Fibroblast growth factor 2 (FGF2) is a heparin-binding signalling protein. The site considered here is a patch of loops and short helical segments on its surface.

Target sequence: MAASGITSLPALPEDGGAAFPPGHFKDPKRLYCKNGGFFLRIHPDGRVDGVREKSDPHVKLQLQAEERGVVSIKGVCANRYLAMKEDGRLLASKCVTEECFFFERLESNNYNTYRSRKYSSWYVALKRTGQYKLGSKTGPGQKAILFLPMSAKS

Starting design, a 70-residue minibinder: QRPFTQEEYNVFVDEYEDAFGPGDSGLSPEQREFRREFEAFLRAHEGGRISEREAQRMLHRFLARFRRLQ

The predicted pose of the binder on its target:
């Protein structure tokens, strides 16, 4: 990823790291939201919220590069992809659709933001109560949209 | 008057952000003034610059004013 990787950019092997391979599978992550300190959680039934317990099995996420600067976010246990709907709802879908792609950007404070590619003014966000924030209420500069990817291996 | 629990505080802040957060078209001058003052309070409280006793007094006043401005 140019400005931000799915995780960190892996060291590319021999030829000086030309292109980051699209769709390459990465080690699982937890996404820690600065607003309230919740980990993004994808439930088996597709609900999306946050929980403070890093050991919760549903905070383990797979960020997968679909192209440079664009990721999908899959709940490892739920086997569902995070989606932003046209009304700003967050839910997780069994099938990958255009609503499942997010621009991943490293911000100046070392947190990432995940901005819907289809609804490009709206961000993945968690409220201070751990509920997701409706995309239409999101915007740049909010703590709610700031996520720190953390290793979920082990 | 009973102190806010952390959960009650978080709910209030979330409700405030839903009502007066970004995209402030349609806010009255009084609502904009409330937002300015409440944001300053949040910065001071979260930065540890006011005592918990004073924060609780201010939270009760802000909640009452918030309810009137909706």
């Amino acid at each position: 990823m140019a400005a931000s990787g799915i995780t960190s950019l892996p060291a590319l092997p021999e030829d000086g790291g030309a292109a980051f391979p699209p769709g390459h599978f990465k080690d699982p992550k937890r996404l820690y939201c600065k607003n309230g300190g919740f980990f993004l959680r994808i439930h088996p039934d597709g609900r999306v919220d946050g929980v403070r317990e890093k050991s919760d099995p549903h905070v383990k996420l797979q960020l997968q590069a679909e192209e440079r600067g664009v990721v999908s976010i899959k709940g490892v246990c739920a086997n569902r992809y995070l989606a932003m709907k046209e009304d700003g709802r967050l839910l997780a879908s069994k099938c990958v659709t255009e609503e499942c792609f997010f621009f991943e950007r490293l911000e100046s404070n070392n947190y990432n933001t995940y901005r819907s590619r289809k609804y490009s003014s709206w961000y993945v966000a968690l409220k201070r109560t751990g509920q997701y924030k409706l995309g239409s209420k999101t915007g740049p500069g909010q703590k709610a949209i700031l996520f720190l990817p953390m290793s979920a291996k082990s | 008057q009973r102190p806010f629990t952390q959960e009650e505080y978080n709910v209030f802040v979330d409700e405030y952000e839903d009502a007066f957060g970004p995209g402030d078209s349609g806010l009255s001058p009084e609502q904009r003034e409330f937002r300015r003052e409440f944001e300053a309070f949040l910065r001071a409280h979260e930065g540890g610059r006011i005592s918990e006793r004073e924060a609780q007094r201010m939270l009760h006043r802000f909640l009452a004013r918030f309810r009137r401005l909706q």

On FGF2, the site comprises loop residues K127, R128, T129, K133, T138, G139 and Q142, and helical residues S136, K137 and K143. All structures and binding outcomes are computed, not measured. Each variant is made from, and compared with, the best design so far, called the parent.

The first variant, Q31->R/L42->I, is predicted to bind far more tightly than the starting design, which cannot be placed on FGF2 with confidence. Both changes lie in helix 2, where I42 grazes target R128 and R31 makes no lasting contact. These sparse contacts do not explain the gain, and neither change can be credited alone. Both are carried forward.

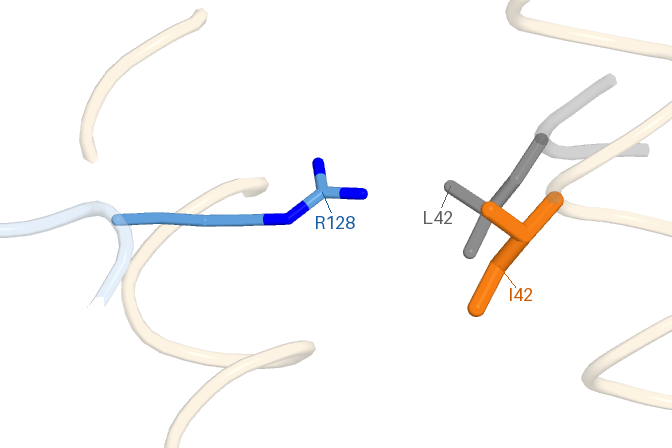
L42->I beside target R128, with the old side chain gray, the new one orange and the target residue blue. Throughout, dashed lines are the polar contacts of just the one model drawn; only those that persist from model to model count as bonds in the text.

With Y9->F in helix 1, predicted affinity is lower. Either ring only brushes target R128, so the contacts do not show why removing the hydroxyl matters. Y9 stays.

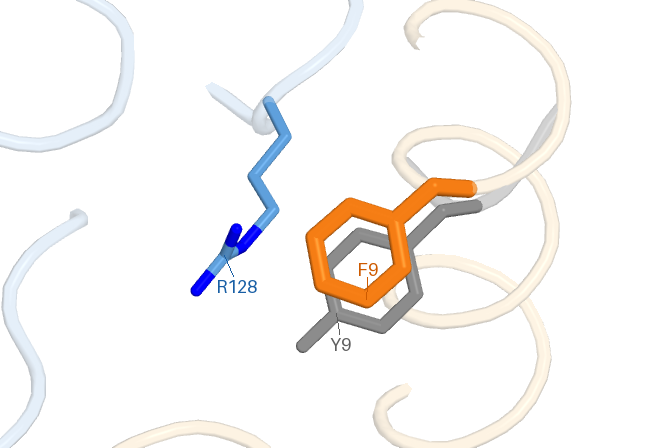
Y9->F, shown with target R128.

The loop change P22->S sends computed binding sharply down. P22 rests against target K137 in the parent, whereas the serine variant has no reliable placement. Proline offers a nonpolar ring and restricts the backbone, and a flexible, polar serine probably replaces neither function.

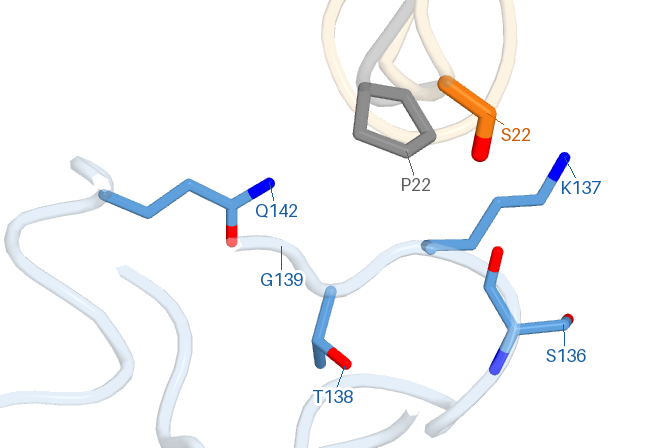
P22->S with target S136, K137, T138, G139 and Q142.

S25->E, in the same loop, ranks better. Neither residue holds a steady contact with FGF2, although the added negative charge may favor this basic site from a distance. The variant becomes the parent.

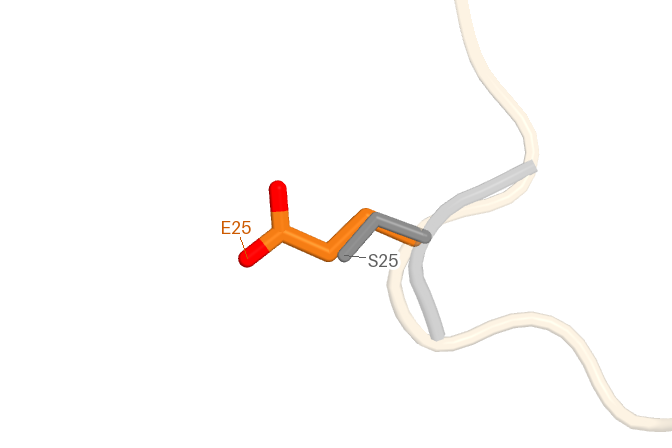
S25->E, with no target residue near enough to draw.

For D18->V in helix 1, predicted affinity is much lower. D18 forms a salt bridge with target K127 and a backbone hydrogen bond to target K137, and with valine the binding mode becomes uncertain. Loss of the charge pair is a likely cause, and a beta-branched residue also tends to suit helices poorly.

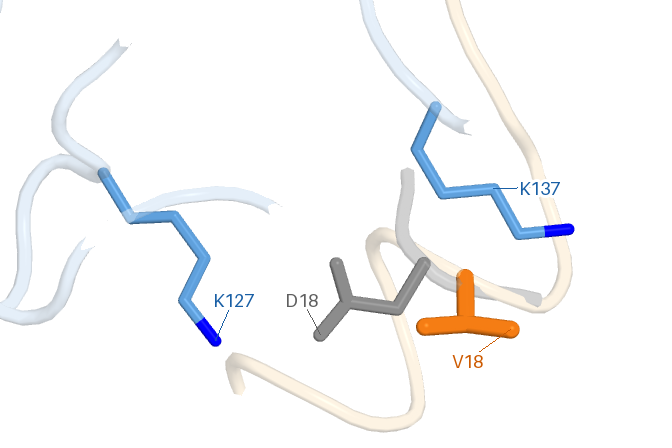
D18->V with target K127 and K137.

P22->A is predicted to bind more weakly. In the current parent, the proline lies against both K137 and T138 of the target, while alanine only skims these two, G139 and Q142. Alanine costs less than serine does on the earlier parent, but both results suggest that the ring's packing or rigidity matters.

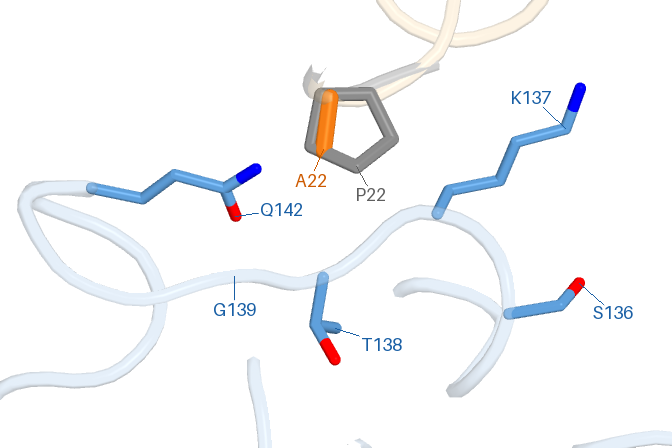
P22->A with target S136, K137, T138, G139 and Q142.

E46->S, in helix 2, ranks far worse. The glutamate makes salt bridges with target R128 and K143, and the variant has no well-defined position on FGF2. Serine is short and neutral, so it presumably cannot hold either basic side chain.

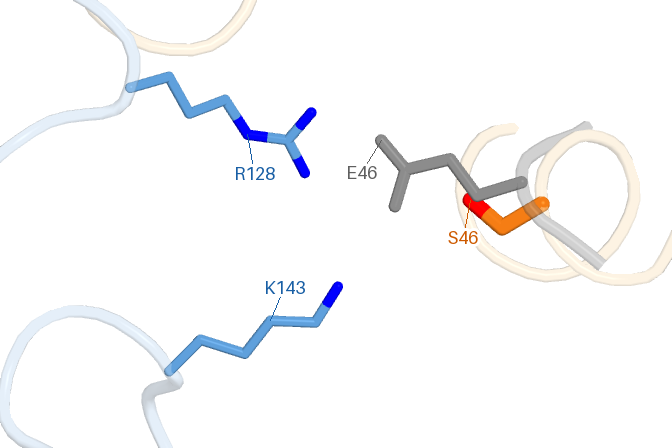
E46->S with target R128 and K143.

When helix 1 carries D14->W, computed binding goes down steeply. D14 nestles against target K127 and R128, and hydrogen bonds to the backbone of R128 and T129 as well as the T129 side chain. No convincing complex emerges with tryptophan, which is probably too bulky here and cannot accept hydrogen bonds as a carboxylate does.

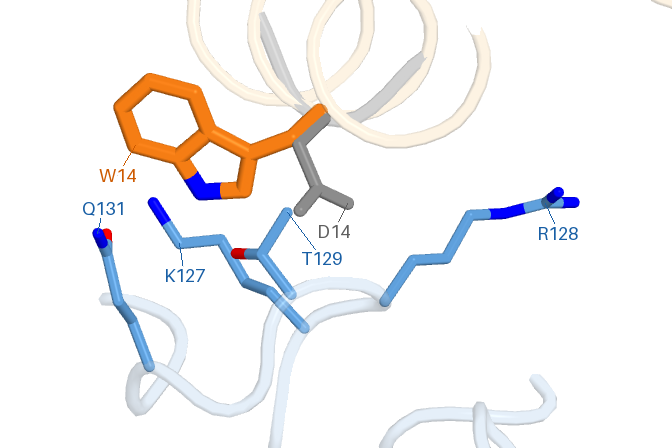
D14->W with target K127, R128, T129 and Q131.

D14->H/P22->R is predicted to bind far more weakly. It replaces both the aspartate that grips the target's K127–T129 loop and the proline that meets target K137 and T138, leaving the binder's placement unresolved. Either change could be responsible, since both positions are sensitive on their own.

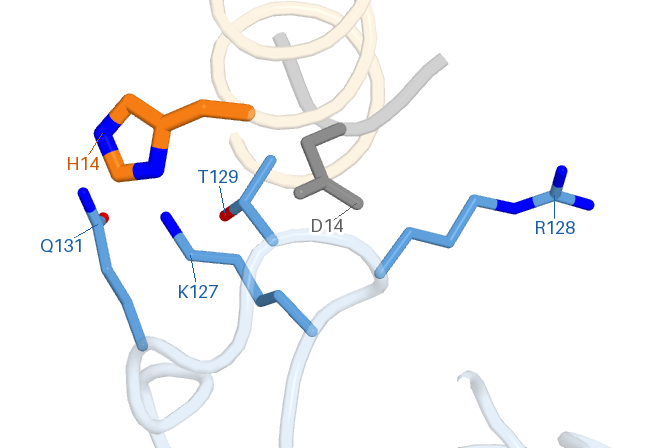
D14->H with target K127, R128, T129 and Q131.

After E17->K in helix 1, predicted affinity is far lower. E17 pairs with target K133 in a salt bridge, and the variant cannot be reliably positioned. Reversing the charge likely turns attraction into repulsion.

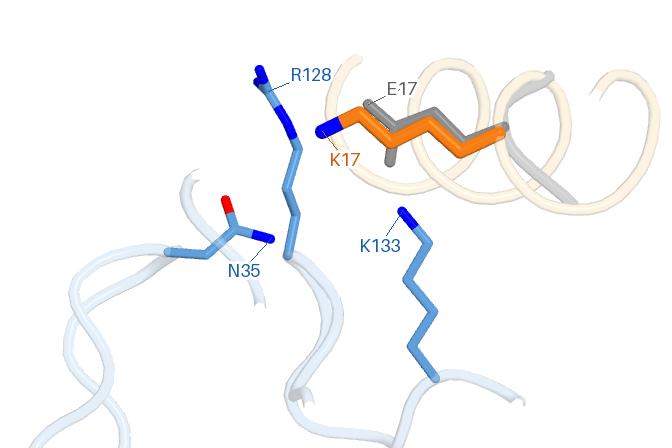
E17->K with target N35, R128 and K133.

E46->W brings a large fall in computed binding. The parent's salt bridges to target R128 and K143 give way to an uncertain complex. A large neutral residue thus fares as a small one does, which points to a need for the negative charge.

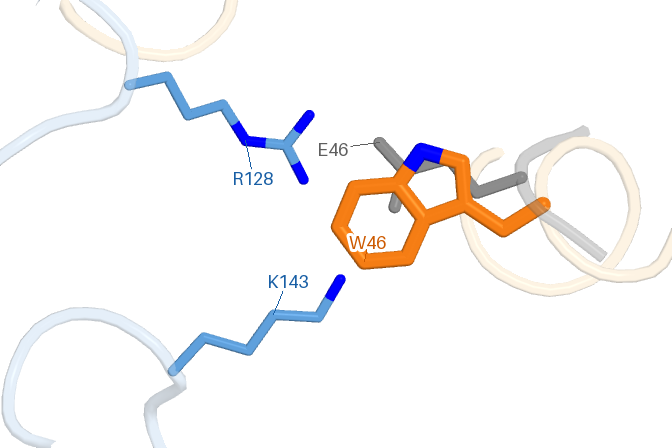
E46->W with target R128 and K143.

E17->D ranks much worse than the parent. Aspartate retains the charge that pairs with target K133, yet no dependable binding mode is found. It is one methylene shorter than glutamate, so reach appears to matter along with charge, though its lower helix propensity could also contribute.

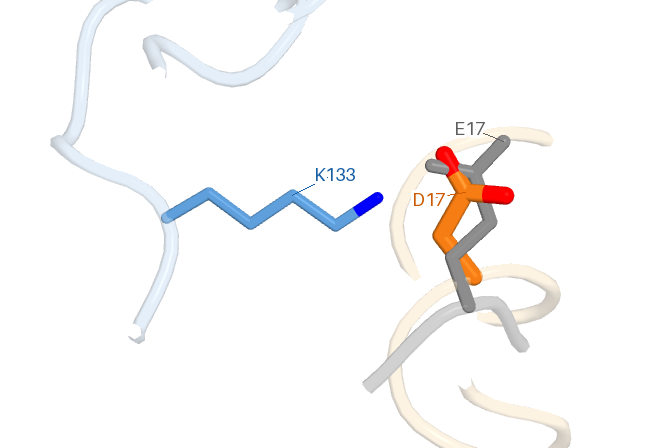
E17->D beside target K133.

With A19->Q/G23->D, in helix 1 and the following loop, predicted affinity is lower. A19 lightly touches target K137 and Q19 loses that contact, while position 23 has no steady partner before or after. The cost cannot be assigned to either change, and neither is kept.

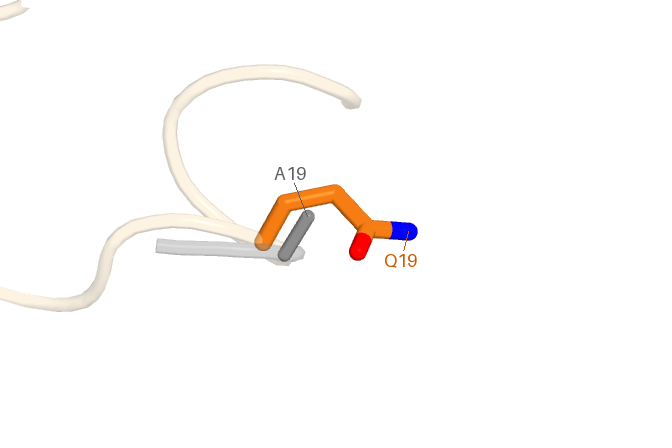
A19->Q, with no target residue close enough to show.

V13->I, in helix 1, leaves computed binding about the same. Both side chains lean on target R128, so the extra carbon seems to be tolerated without benefit. The parent keeps valine.

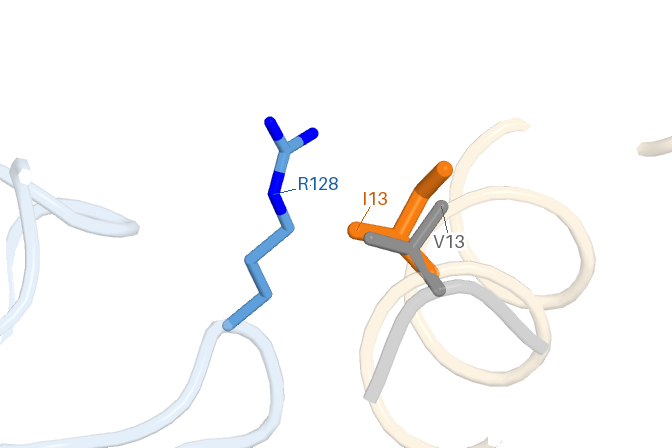
V13->I beside target R128.

The paired change D14->E/D18->E is predicted to bind much more weakly. The two aspartates engage target K127, R128, T129 and K137 between them, and with glutamates the binder has no trustworthy placement. Charge is conserved, which suggests that side-chain length matters at one or both positions.

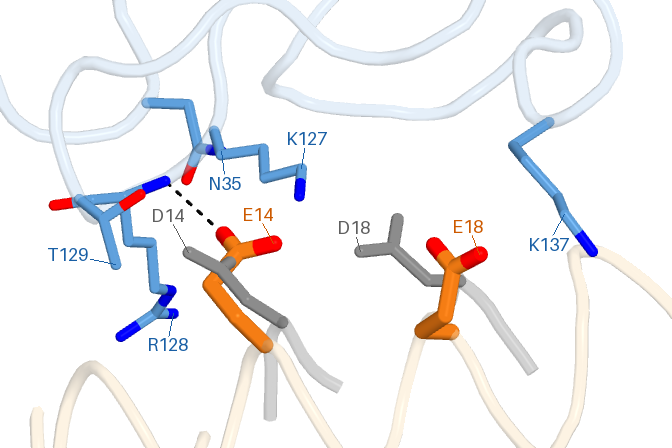
D14->E/D18->E with target N35, K127, R128, T129 and K137.

D18->E alone ranks far worse. E18 keeps the backbone hydrogen bond to target K137 and packs against that residue, but the salt bridge to target K127 is gone, as is the packing of binder P22 against target T138. Together with the valine result, this suggests that position 18 needs a carboxylate at aspartate's distance from the backbone. This change could account for the preceding loss by itself, so the effect of D14->E remains unknown.

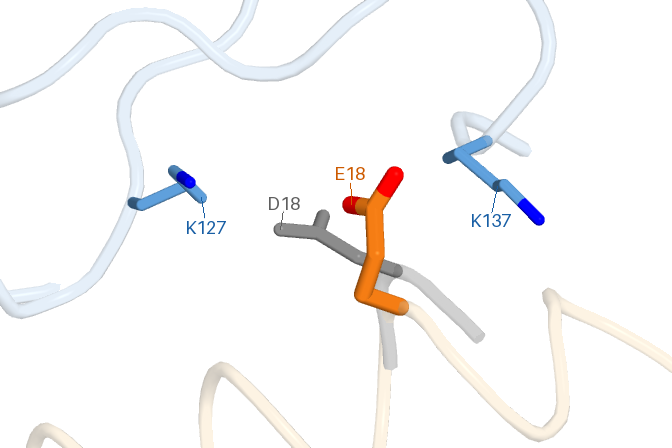
D18->E with target K127 and K137.

Y9->F, now made on the parent carrying E25, again lowers predicted affinity. Contact with target R128 is marginal for both residues. The repeat supports a role for the hydroxyl, perhaps within the binder itself, but the interface does not reveal it.

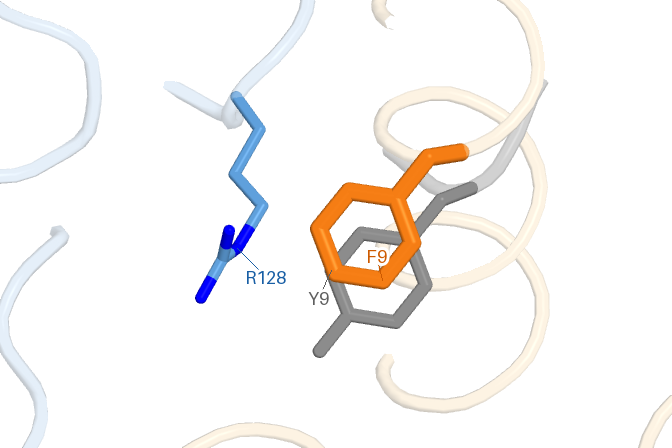
Y9->F beside target R128.

For E7->Q in helix 1, predicted affinity is essentially unchanged. A glancing contact with target T129 disappears, suggesting that this peripheral acid contributes little. The change is not adopted.

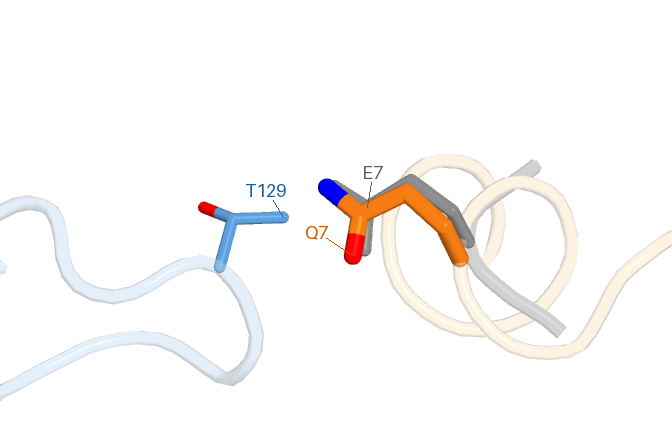
E7->Q beside target T129.

With the loop change G23->N, computed binding goes up. Neither residue has a persistent target contact, so the interface offers no direct explanation. Asparagine can adopt some backbone angles typical of glycine while being less flexible, and may steady the loop next to P22. Aspartate has a similar shape, but its effect in the earlier pair cannot be separated from that of A19->Q. N23 is retained.

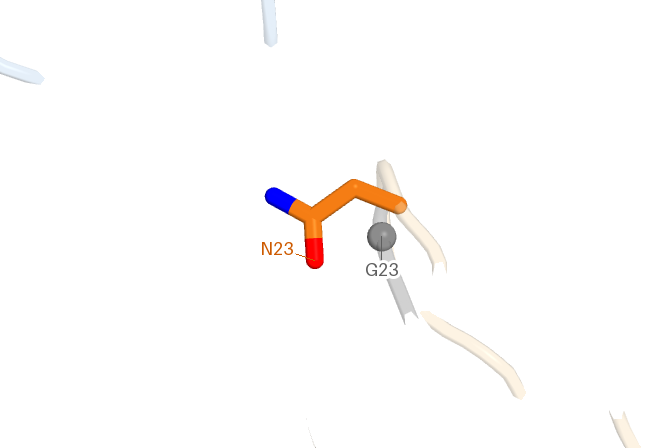
G23->N, with no target residue near enough to draw.

The best design overall is Q31->R/L42->I/S25->E/G23->N. It ranks far better than the start, and its interface is predicted with confidence.

Final sequence: QRPFTQEEYNVFVDEYEDAFGPNDEGLSPERREFRREFEAFIRAHEGGRISEREAQRMLHRFLARFRRLQ

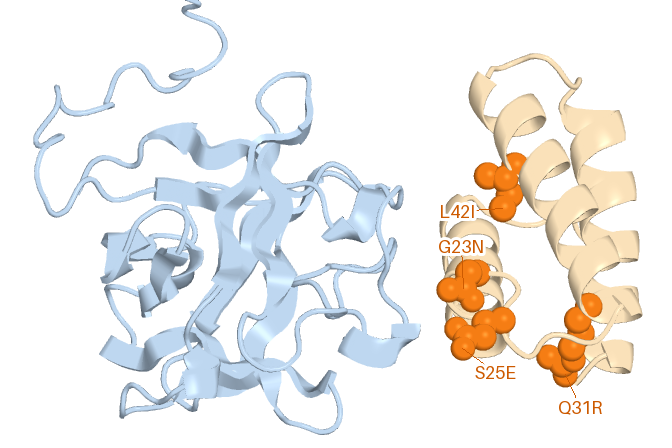
The final complex, with FGF2 pale blue, the binder pale orange and side chains that differ from the start as orange spheres.

The predictions favor a binder that meets this basic patch with precisely placed acids. On helix 1, they favor aspartate at 14 to hydrogen bond with target R128 and T129, glutamate at 17 to reach target K133, and aspartate at 18 to pair with target K127. On helix 2, glutamate at 46 bridges target R128 and K143. Packing completes the interface: binder N10 and valine or isoleucine at 13 lie against target R128, and proline at 22 against target K137 and T138. Y9, N23, E25 and the R31/I42 pair are also favored despite little or no direct contact, so the room for predicted gains lies around the main contacts. The changes to avoid are removing or reversing the key acids' charges, replacing the loop proline or the Y9 hydroxyl, and treating aspartate and glutamate as interchangeable at 17 and 18.